Biochemist: The target is a tail fiber assembly protein from Enterobacterales: MMKYLYVNNLAYPYELKSLYVEKGEWPEEKGVDIDEVIFREYFYDTPPEGKYRCVGEDGLPAWVDIPPPTREEQIG

The starting binder is an antibody Fv, numbered sequentially along each chain: VH: QVQLVQSGAEVKKPGASVKVSCKASGYTLRYYPIHWVRQAPGQGLEWMGYIDSQNGITKYNEKFKGKATMTSDTSASTAYMELSSLRSDDTAVYYCARPRLNYYGGLAYWGQGTTVTVSS VL: DIVMTQSPSTLSASVGDRVTITCKASQSINFFLAWYQQKPGKAPKLLISDASRLQSGVPSRFSGSGSGTEFTLTISSLQPDDFATYFCQQDLFPPETFGQGTKLEIK

This is the structural model for those sequences.
């Protein structure tokens, strides 16, 4: 069951589509529909260590390595 | 260790503006949005919006559009929120916060808050 | 906007009590519900994310449950450190609204 439109690294629940449309904020870009299983992996479950979610080449979410921080970003 | 450190308290007159800073350390600012949350004296928490430093995209609570402007400087690891045309009802503590995940997972890391007082 | 309604607004309890705070969303928010604790003069502290995910360093006496529109925060045996104000927040649909808060007071 496809429950979300995934586009621009965000998931838009179809259940709330009318609210997004009312605000003019439902994405106009072509995205990919994803099911609850994919949604839970990328938006609920703990990400693999050292990775963040991005849009993959197939338009689906993918795990990508976080580049090492620069010295300035690393020092608090 | 992820840390968010905000600029100090401000006292302003009506009509002035203020720019609050939020310096991030212990992680790379551009991979997580920074949210801003306000709390008026004796009141609850109010979500103001976020900025995604990777692409500069902002999302504002409609209530604060035109009042708040959120920006960031990734080279300085700092997010900013400017409040314009201050009124006495803008008096509040303003927090920056970062979600646990990029965009979701609750606001896991909070700045210490910046008190902005607007009075004549 | 999704309205988050907490109950009760104020709760009086004794050390050792089991305490339950309820949060209701005006629309389904799936599991996108967080619970925070705030003490006077301090920033909020995230206790529970994703409706039921206990955060690192939070005592196991705290738990969250629910999905969709109704959620609960439970403290199984109240300790002196737990007297604070508690907020729920939905983080699915902007604005990412908070509940009005529940002040937990010593009886």
């Amino acid at each position: 069951m496809m429950k979300y439109l995934y586009v621009n690294n965000l998931a838009y629940p179809y259940e709330l589509k009318s609210l997004y449309v009312e605000k003019g904020e439902w994405p106009e870009e072509k995205g990919v529909d994803i099911d609850e299983v994919i949604f839970r992996e990328y938006f609920y479950d703990t990400p693999p260590e050292g990775k963040y979610r991005c849009v993959g080449e197939d338009g689906l979410p993918a795990w990508v390595d976080i580049p090492p921080p620069t010295r300035e970003e690393q020092i608090g | 260790q992820v840390q968010l450190v905000q600029s100090g308290a401000e006292v302003k007159k009506p009509g002035a503006s203020v720019k609050v800073s939020c310096k991030a350390s212990g992680y790379t600012l551009r991979y997580y949005p920074i949210h801003w949350v306000r709390q008026a004296p004796g009141q609850g928490l109010e979500w103001m919006g976020y900025i995604d430093s990777q692409n500069g995209i902002t999302k504002y609570n409609e209530k604060f559009k035109g009042k708040a402007t959120m920006t960031s400087d990734t080279s300085a690891s700092t997010a900013y929120m400017e409040l314009s045309s201050l009124r006495s009802d803008d008096t509040a503590v303003y927090y920056c916060a970062r979600p646990r995940l990029n965009y979701y997972g609750g606001l896991a890391y909070w700045g210490q808050g910046t008190t902005v007082t607007v009075s004549s | 906007d999704i309205v988050m309604t907490q109950s009760p607004s104020t709760l009086s309890a004794s050390v050792g009590d089991r305490v339950t705070i309820t949060c209701k969303a005006s629309q389904s928010i799936n599991f996108f519900l967080a619970w925070y604790q705030q003490k006077p003069g301090k920033a909020p502290k995230l206790l529970i994310s994703d409706a039921s995910r206990l955060q690192s360093g939070v005592p196991s006496r705290f738990s969250g449950s629910g999905s969709g529109t109704e959620f609960t925060l439970t403290i199984s045996s109240l300790q002196p450190d737990d007297f604070a104000t508690y907020f729920c927040q939905q983080d699915l649909f902007p604005p990412e609204t908070f509940g009005q808060g529940t002040k937990l007071e010593i009886k």

Where do they meet?

Structural biologist: Heavy-chain CDR3 and light-chain CDR1 and CDR2 surround an aromatic patch, target Phe39, Phe43 and Tyr44. Light-chain CDR3 covers target Pro13, Leu16, Leu19 and Tyr20, while heavy-chain CDR1 reaches target Tyr52, Ile66 and Pro67. All structures and effects on binding here are computed, not measured.

Biochemist: What does the first round, light-chain p.Leu92Val in CDR3, do?

Structural biologist: Predicted binding is improved, and this variant becomes the reference, the design that the next round builds on and is compared with. Valine keeps leucine's packing against target Pro13 and Leu16 and adds a backbone hydrogen bond to target Tyr20, perhaps because a shorter side chain lets the loop settle closer. Elsewhere, heavy-chain Arg100 gains a hydrogen bond to the target's Tyr44 backbone.

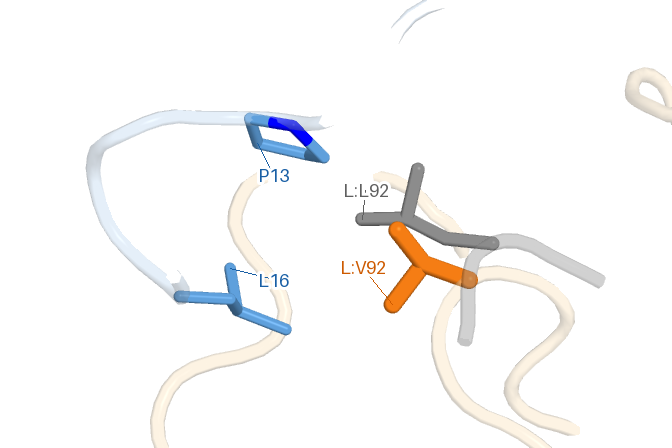
Light-chain p.Leu92Val, with the old side chain gray, the new one orange, and target Pro13 and Leu16 blue. The close-ups each come from a single predicted structure, whose polar contacts are dashed; only those that persist from model to model count as bonds in the text.

Biochemist: How about heavy-chain p.Leu101Arg with p.Tyr104Phe, both in CDR3?

Structural biologist: The pair ranks worse, so the reference stands. Arginine hydrogen-bonds to the backbone of target Phe43 and Tyr44 but gives up leucine's contact with target Pro47. Phenylalanine still lies against target Phe43 but, lacking the hydroxyl, loses tyrosine's bond to the target's Ala11 backbone. Heavy-chain Arg100 and Asn102 lose hydrogen bonds too, so the new polar contacts may not repay the disturbance.

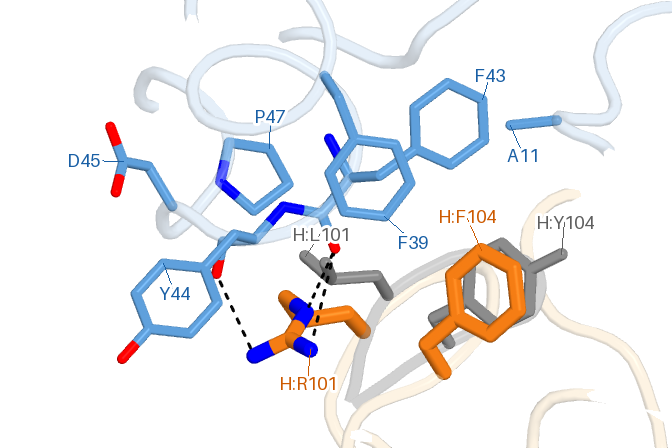
Heavy-chain p.Leu101Arg and p.Tyr104Phe with target Ala11, Phe43, Tyr44 and Pro47.

Biochemist: And heavy-chain p.Leu101Ile with light-chain p.Pro94Leu in CDR3?

Structural biologist: The modelled interaction gets stronger, and both replacements are kept. Isoleucine touches target Phe43, Tyr44 and Pro47 as leucine did, and light-chain position 94 retains its backbone bond to target Lys23. Light-chain Phe93 picks up target Leu16, while heavy-chain Lys59 loses its salt bridge to target Glu25. These contacts don't clearly explain the gain.

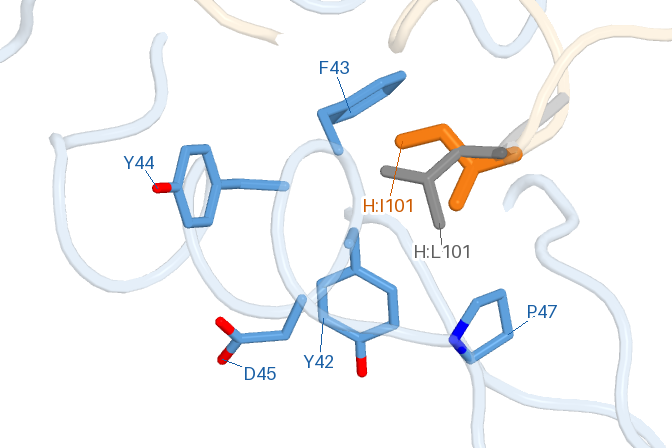
Heavy-chain p.Leu101Ile beside target Phe43, Tyr44 and Pro47.

Biochemist: What comes of light-chain p.Phe32Met in CDR1 with p.Asp50Lys in CDR2?

Structural biologist: Predicted binding is greatly reduced, and neither is kept. Phenylalanine spans target Pro13 and Phe39, whereas methionine reaches only Phe39. Lysine stays against target Tyr44 and bonds to the target's Phe43 backbone, but heavy-chain Arg100 loses its hydrogen bond. The missing ring or the extra positive charge could be responsible.

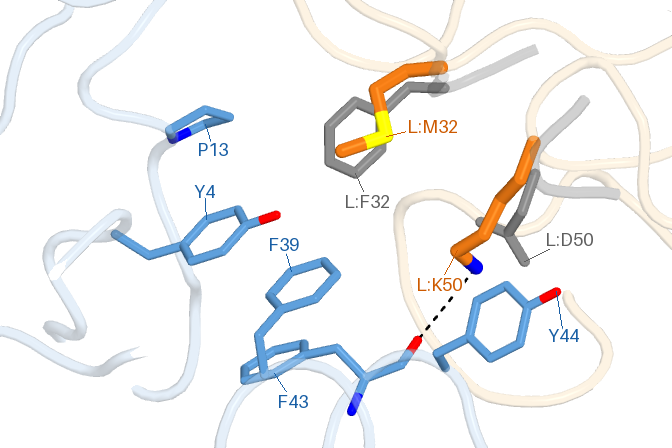
Light-chain p.Phe32Met and p.Asp50Lys with target Pro13, Phe39, Phe43 and Tyr44.

Biochemist: What about light-chain p.Phe93Leu alone, in CDR3?

Structural biologist: It ranks about the same, and the reference keeps phenylalanine. Leucine holds target Leu19 and Tyr20 but lets go of Leu16, while light-chain Asp1 gains a salt bridge to target Lys23. An aromatic ring seems optional here.

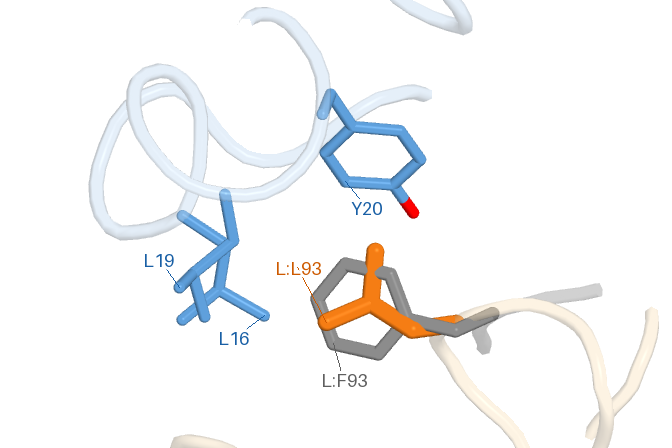
Light-chain p.Phe93Leu near target Leu16, Leu19 and Tyr20.

Biochemist: Suppose both CDR1 loops change, with heavy-chain p.Tyr31His and light-chain p.Phe31Tyr?

Structural biologist: That weakens the modelled interaction, so both are dropped. Histidine retains target Tyr52 and Ile66 but misses Pro67. The light-chain tyrosine trades packing against target Phe39 for a hydrogen bond to target Tyr4. Each gives up a nonpolar contact, a plausible cost, though their effects can't be separated.

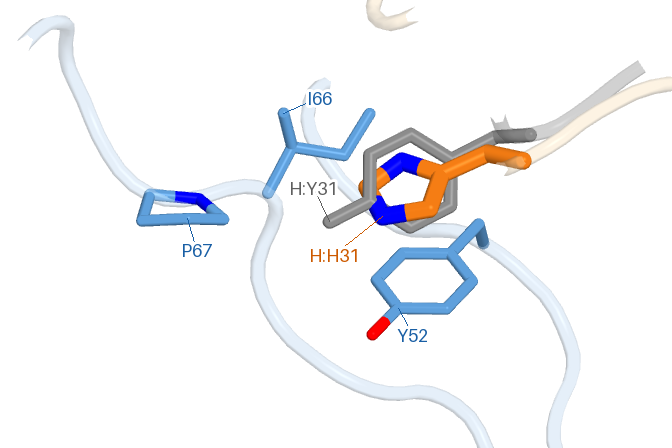
Heavy-chain p.Tyr31His with target Tyr52, Ile66 and Pro67.

Biochemist: How does heavy-chain p.Tyr104Gln fare alongside light-chain p.Asn30Leu and p.Asp50Asn?

Structural biologist: The trio ranks better and becomes the reference. In light-chain CDR1, Leu30 exchanges asparagine's hydrogen bond to target Glu15 for broader packing across target Pro13, Glu15 and Leu16. Light-chain Asn50 rests on target Tyr44 as aspartate did, without the charge. Glutamine only grazes target Phe43 and loses the bond to the target's Ala11 backbone, which heavy-chain Tyr103 takes over. Light-chain gains may outweigh a heavy-chain loss, but no replacement is isolated.

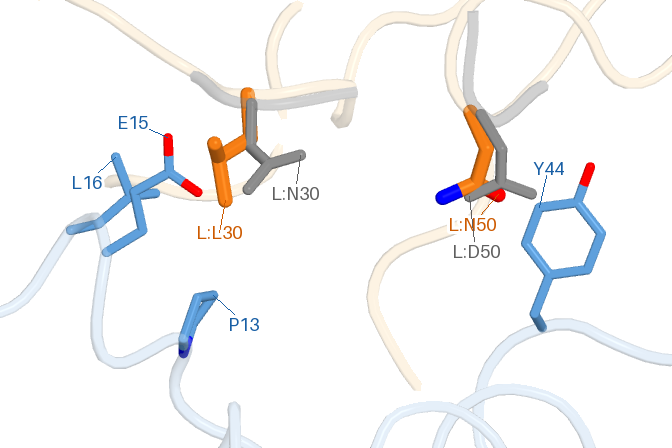
Light-chain p.Asn30Leu and p.Asp50Asn with target Pro13, Glu15, Leu16 and Tyr44.

Biochemist: And heavy-chain p.Thr28Lys in CDR1 with p.Arg100Ile in CDR3?

Structural biologist: Predicted binding is reduced, leaving the reference as it is. Where threonine only brushes target Ile66, lysine runs along target Pro67 to Pro69 and forms a salt bridge with target Glu73. Isoleucine, however, cannot replace arginine's bond to the target's Tyr44 backbone and finds no lasting contact. That central bond may matter more than additions at the rim.

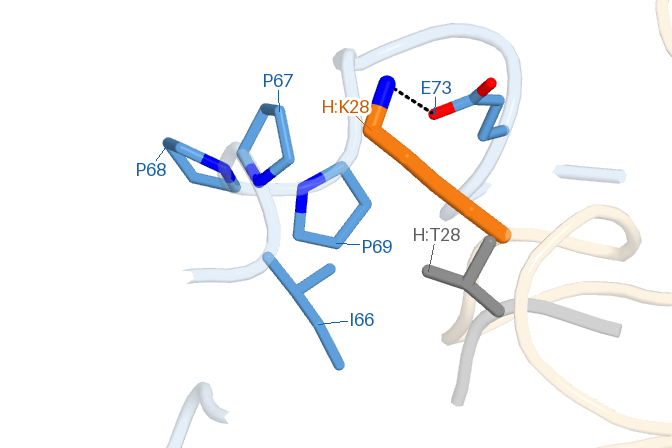
Heavy-chain p.Thr28Lys with target Ile66, Pro67, Pro68, Pro69 and Glu73.

Biochemist: What happens with heavy-chain p.Pro33Phe in CDR1 and p.Gln104Tyr?

Structural biologist: Together they improve predicted binding, and both carry forward. Unlike glutamine, the restored tyrosine nestles against target Leu10, Phe39 and Phe43, and it reclaims the bond to the target's Ala11 backbone. Heavy-chain Tyr103 shifts to target Asn9 and Leu10. Heavy-chain position 33 has no stable target contact before or after, so tyrosine is the likelier cause, though an effect on loop shape remains possible.

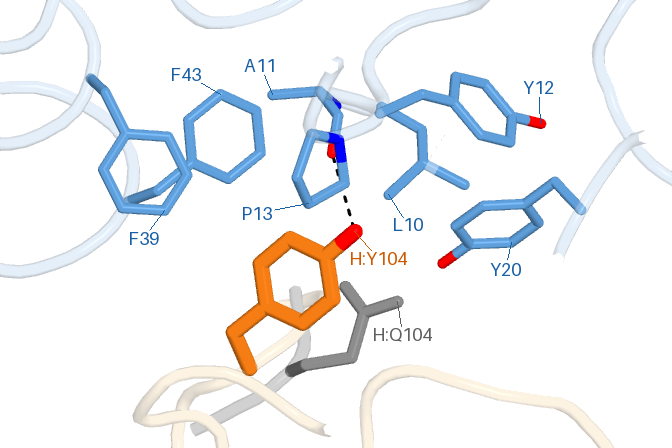
Heavy-chain p.Gln104Tyr among target Leu10, Ala11, Phe39 and Phe43.

Biochemist: What of light-chain p.Gln27Met with p.Phe32Thr, both in CDR1?

Structural biologist: This variant ranks worse and is set aside. Methionine lies against target Leu19 just as glutamine does. Threonine loses the ring's contacts with target Pro13 and Phe39, and light-chain Val92 comes away from target Pro13 and Leu16. Both rounds removing light-chain Phe32 fare worse, suggesting that its ring matters, although each includes another replacement.

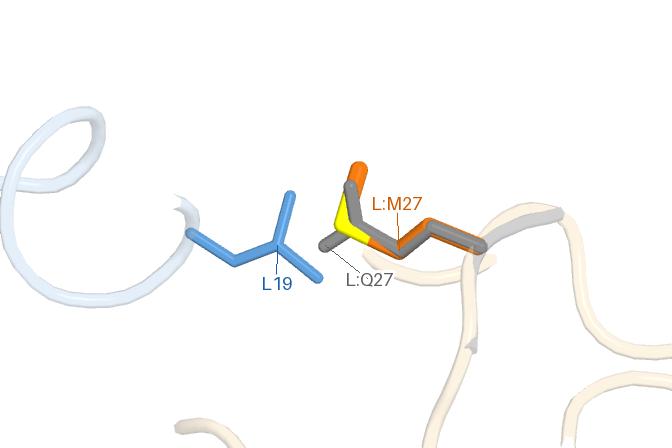
Light-chain p.Gln27Met beside target Leu19.

Biochemist: And heavy-chain p.Tyr104Gln, now with light-chain p.Leu33Val in CDR1?

Structural biologist: The modelled interaction gets weaker, so the reference holds. Glutamine preserves the bond to the target's Ala11 backbone but not the packing against target Leu10, Phe39 and Phe43. Neither residue at light-chain position 33 consistently touches the target. I infer that the tyrosine ring is valuable, and that the earlier trio improved despite losing it.

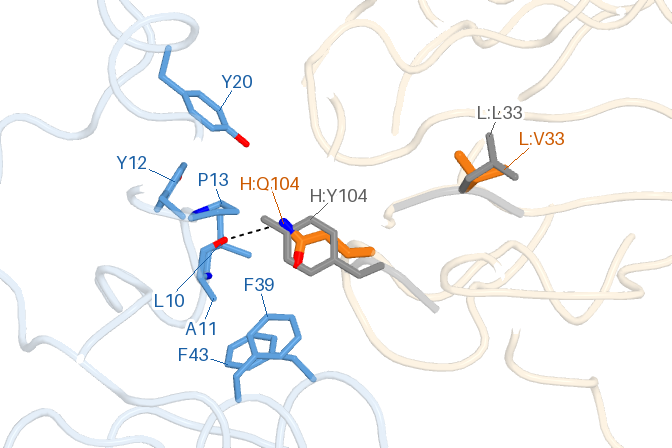
Heavy-chain p.Tyr104Gln and light-chain p.Leu33Val with target Leu10, Ala11, Phe39 and Phe43.

Biochemist: How does heavy-chain p.Tyr31Val do by itself?

Structural biologist: Predicted binding is essentially unchanged, and tyrosine stays. Valine keeps target Tyr52 and Ile66 and loses Pro67, as histidine did. That contact therefore looks dispensable, which casts suspicion on light-chain p.Phe31Tyr in the earlier pair, without clearing histidine.

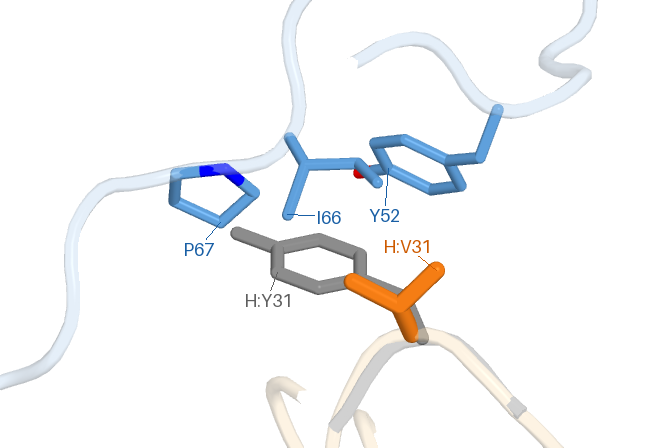
Heavy-chain p.Tyr31Val with target Tyr52, Ile66 and Pro67.

Biochemist: What about light-chain p.Leu30Met with p.Arg53Leu, the latter in CDR2?

Structural biologist: The ranking is about level, and neither is adopted. Methionine covers target Pro13, Glu15 and Leu16 like the leucine it replaces. Light-chain Leu53 still rests on target Tyr44, but arginine's hydrogen bonds to that residue's backbone and to target Thr46 disappear. Packing may be enough at both positions.

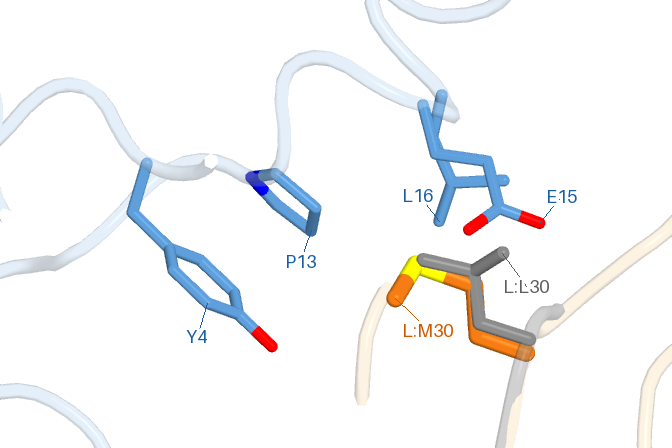
Light-chain p.Leu30Met near target Pro13, Glu15 and Leu16.

Biochemist: And heavy-chain p.Ile101Tyr with p.Tyr103Thr in CDR3?

Structural biologist: The modelled interaction gets much weaker, and the pair is discarded. Isoleucine contacts target Phe43 and Pro47, whereas the bulkier tyrosine lies on target Tyr44, Thr46 and Pro47. Threonine keeps target Leu10 but loses Asn9 and Phe43. Both positions thus leave target Phe43, and heavy-chain Asn102 loses its backbone bond to target Arg53, suggesting that the whole loop fits less well.

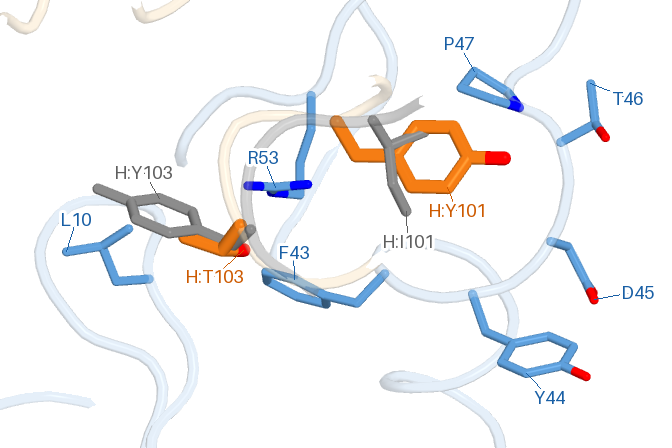
Heavy-chain p.Ile101Tyr and p.Tyr103Thr with target Leu10, Phe43, Tyr44, Pro47 and Arg53.

Biochemist: What does heavy-chain p.Arg100His do with light-chain p.Arg53Tyr and p.Val92Tyr?

Structural biologist: That combination ranks far worse and is not kept. In the reference, both arginines bond to the target's Tyr44 backbone, and valine sits against target Pro13 and Leu16. The variant cannot be placed reliably on the target, so its contacts offer no explanation. Crowding by tyrosine where valine outranks leucine is only a guess.

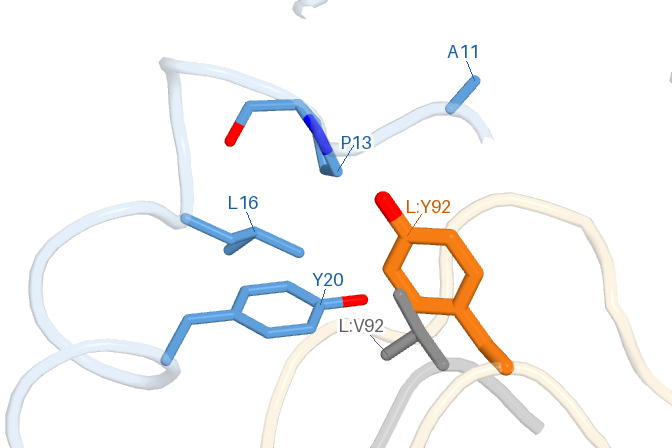
Light-chain p.Val92Tyr with target Ala11, Pro13, Leu16 and Tyr20.

Biochemist: Which design ranks best overall?

Structural biologist: The reference from round nine, which ranks far better than the start and has a confidently predicted interface. It carries heavy-chain p.Pro33Phe and p.Leu101Ile, plus light-chain p.Asn30Leu, p.Asp50Asn, p.Leu92Val and p.Pro94Leu.

Its sequence is: VH: QVQLVQSGAEVKKPGASVKVSCKASGYTLRYYFIHWVRQAPGQGLEWMGYIDSQNGITKYNEKFKGKATMTSDTSASTAYMELSSLRSDDTAVYYCARPRINYYGGLAYWGQGTTVTVSS VL: DIVMTQSPSTLSASVGDRVTITCKASQSILFFLAWYQQKPGKAPKLLISNASRLQSGVPSRFSGSGSGTEFTLTISSLQPDDFATYFCQQDVFLPETFGQGTKLEIK

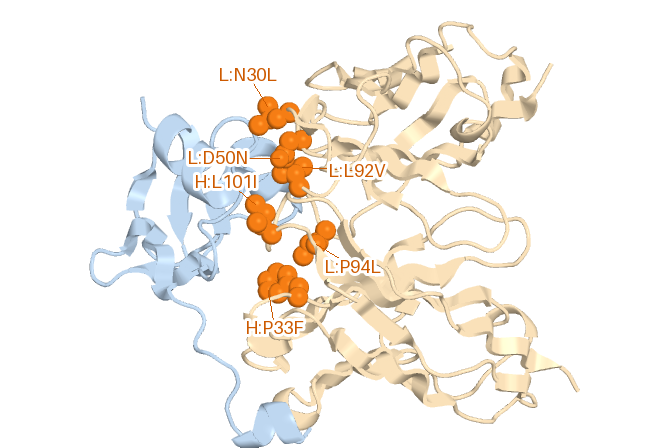
The whole final complex, with the target pale blue, the binder pale orange and side chains that differ from the start as orange spheres.

Biochemist: So what does this target want from a binder?

Structural biologist: The predictions favor nonpolar cover over target Phe39 and Phe43, supported by hydrogen bonds to the target's backbone. In the heavy chain, that means an aliphatic residue such as Ile101, tyrosines at 103 and 104, and Arg100 reaching the target's Tyr44 backbone. In the light chain, they favor phenylalanines at 31 and 32, compact Val92 and leucine or methionine at 30 against target Pro13 and Leu16, and neutral Asn50 beside target Tyr44.

Heavy-chain position 31 and light-chain positions 53 and 93 appear to tolerate aliphatic replacements. The predictions argue against removing the central rings, trading packing for polar contacts, or placing arginine or tyrosine at heavy-chain 101 or lysine at light-chain 50. Most of these preferences are inferred from combined replacements, and only light-chain p.Leu92Val is shown to improve predicted binding on its own.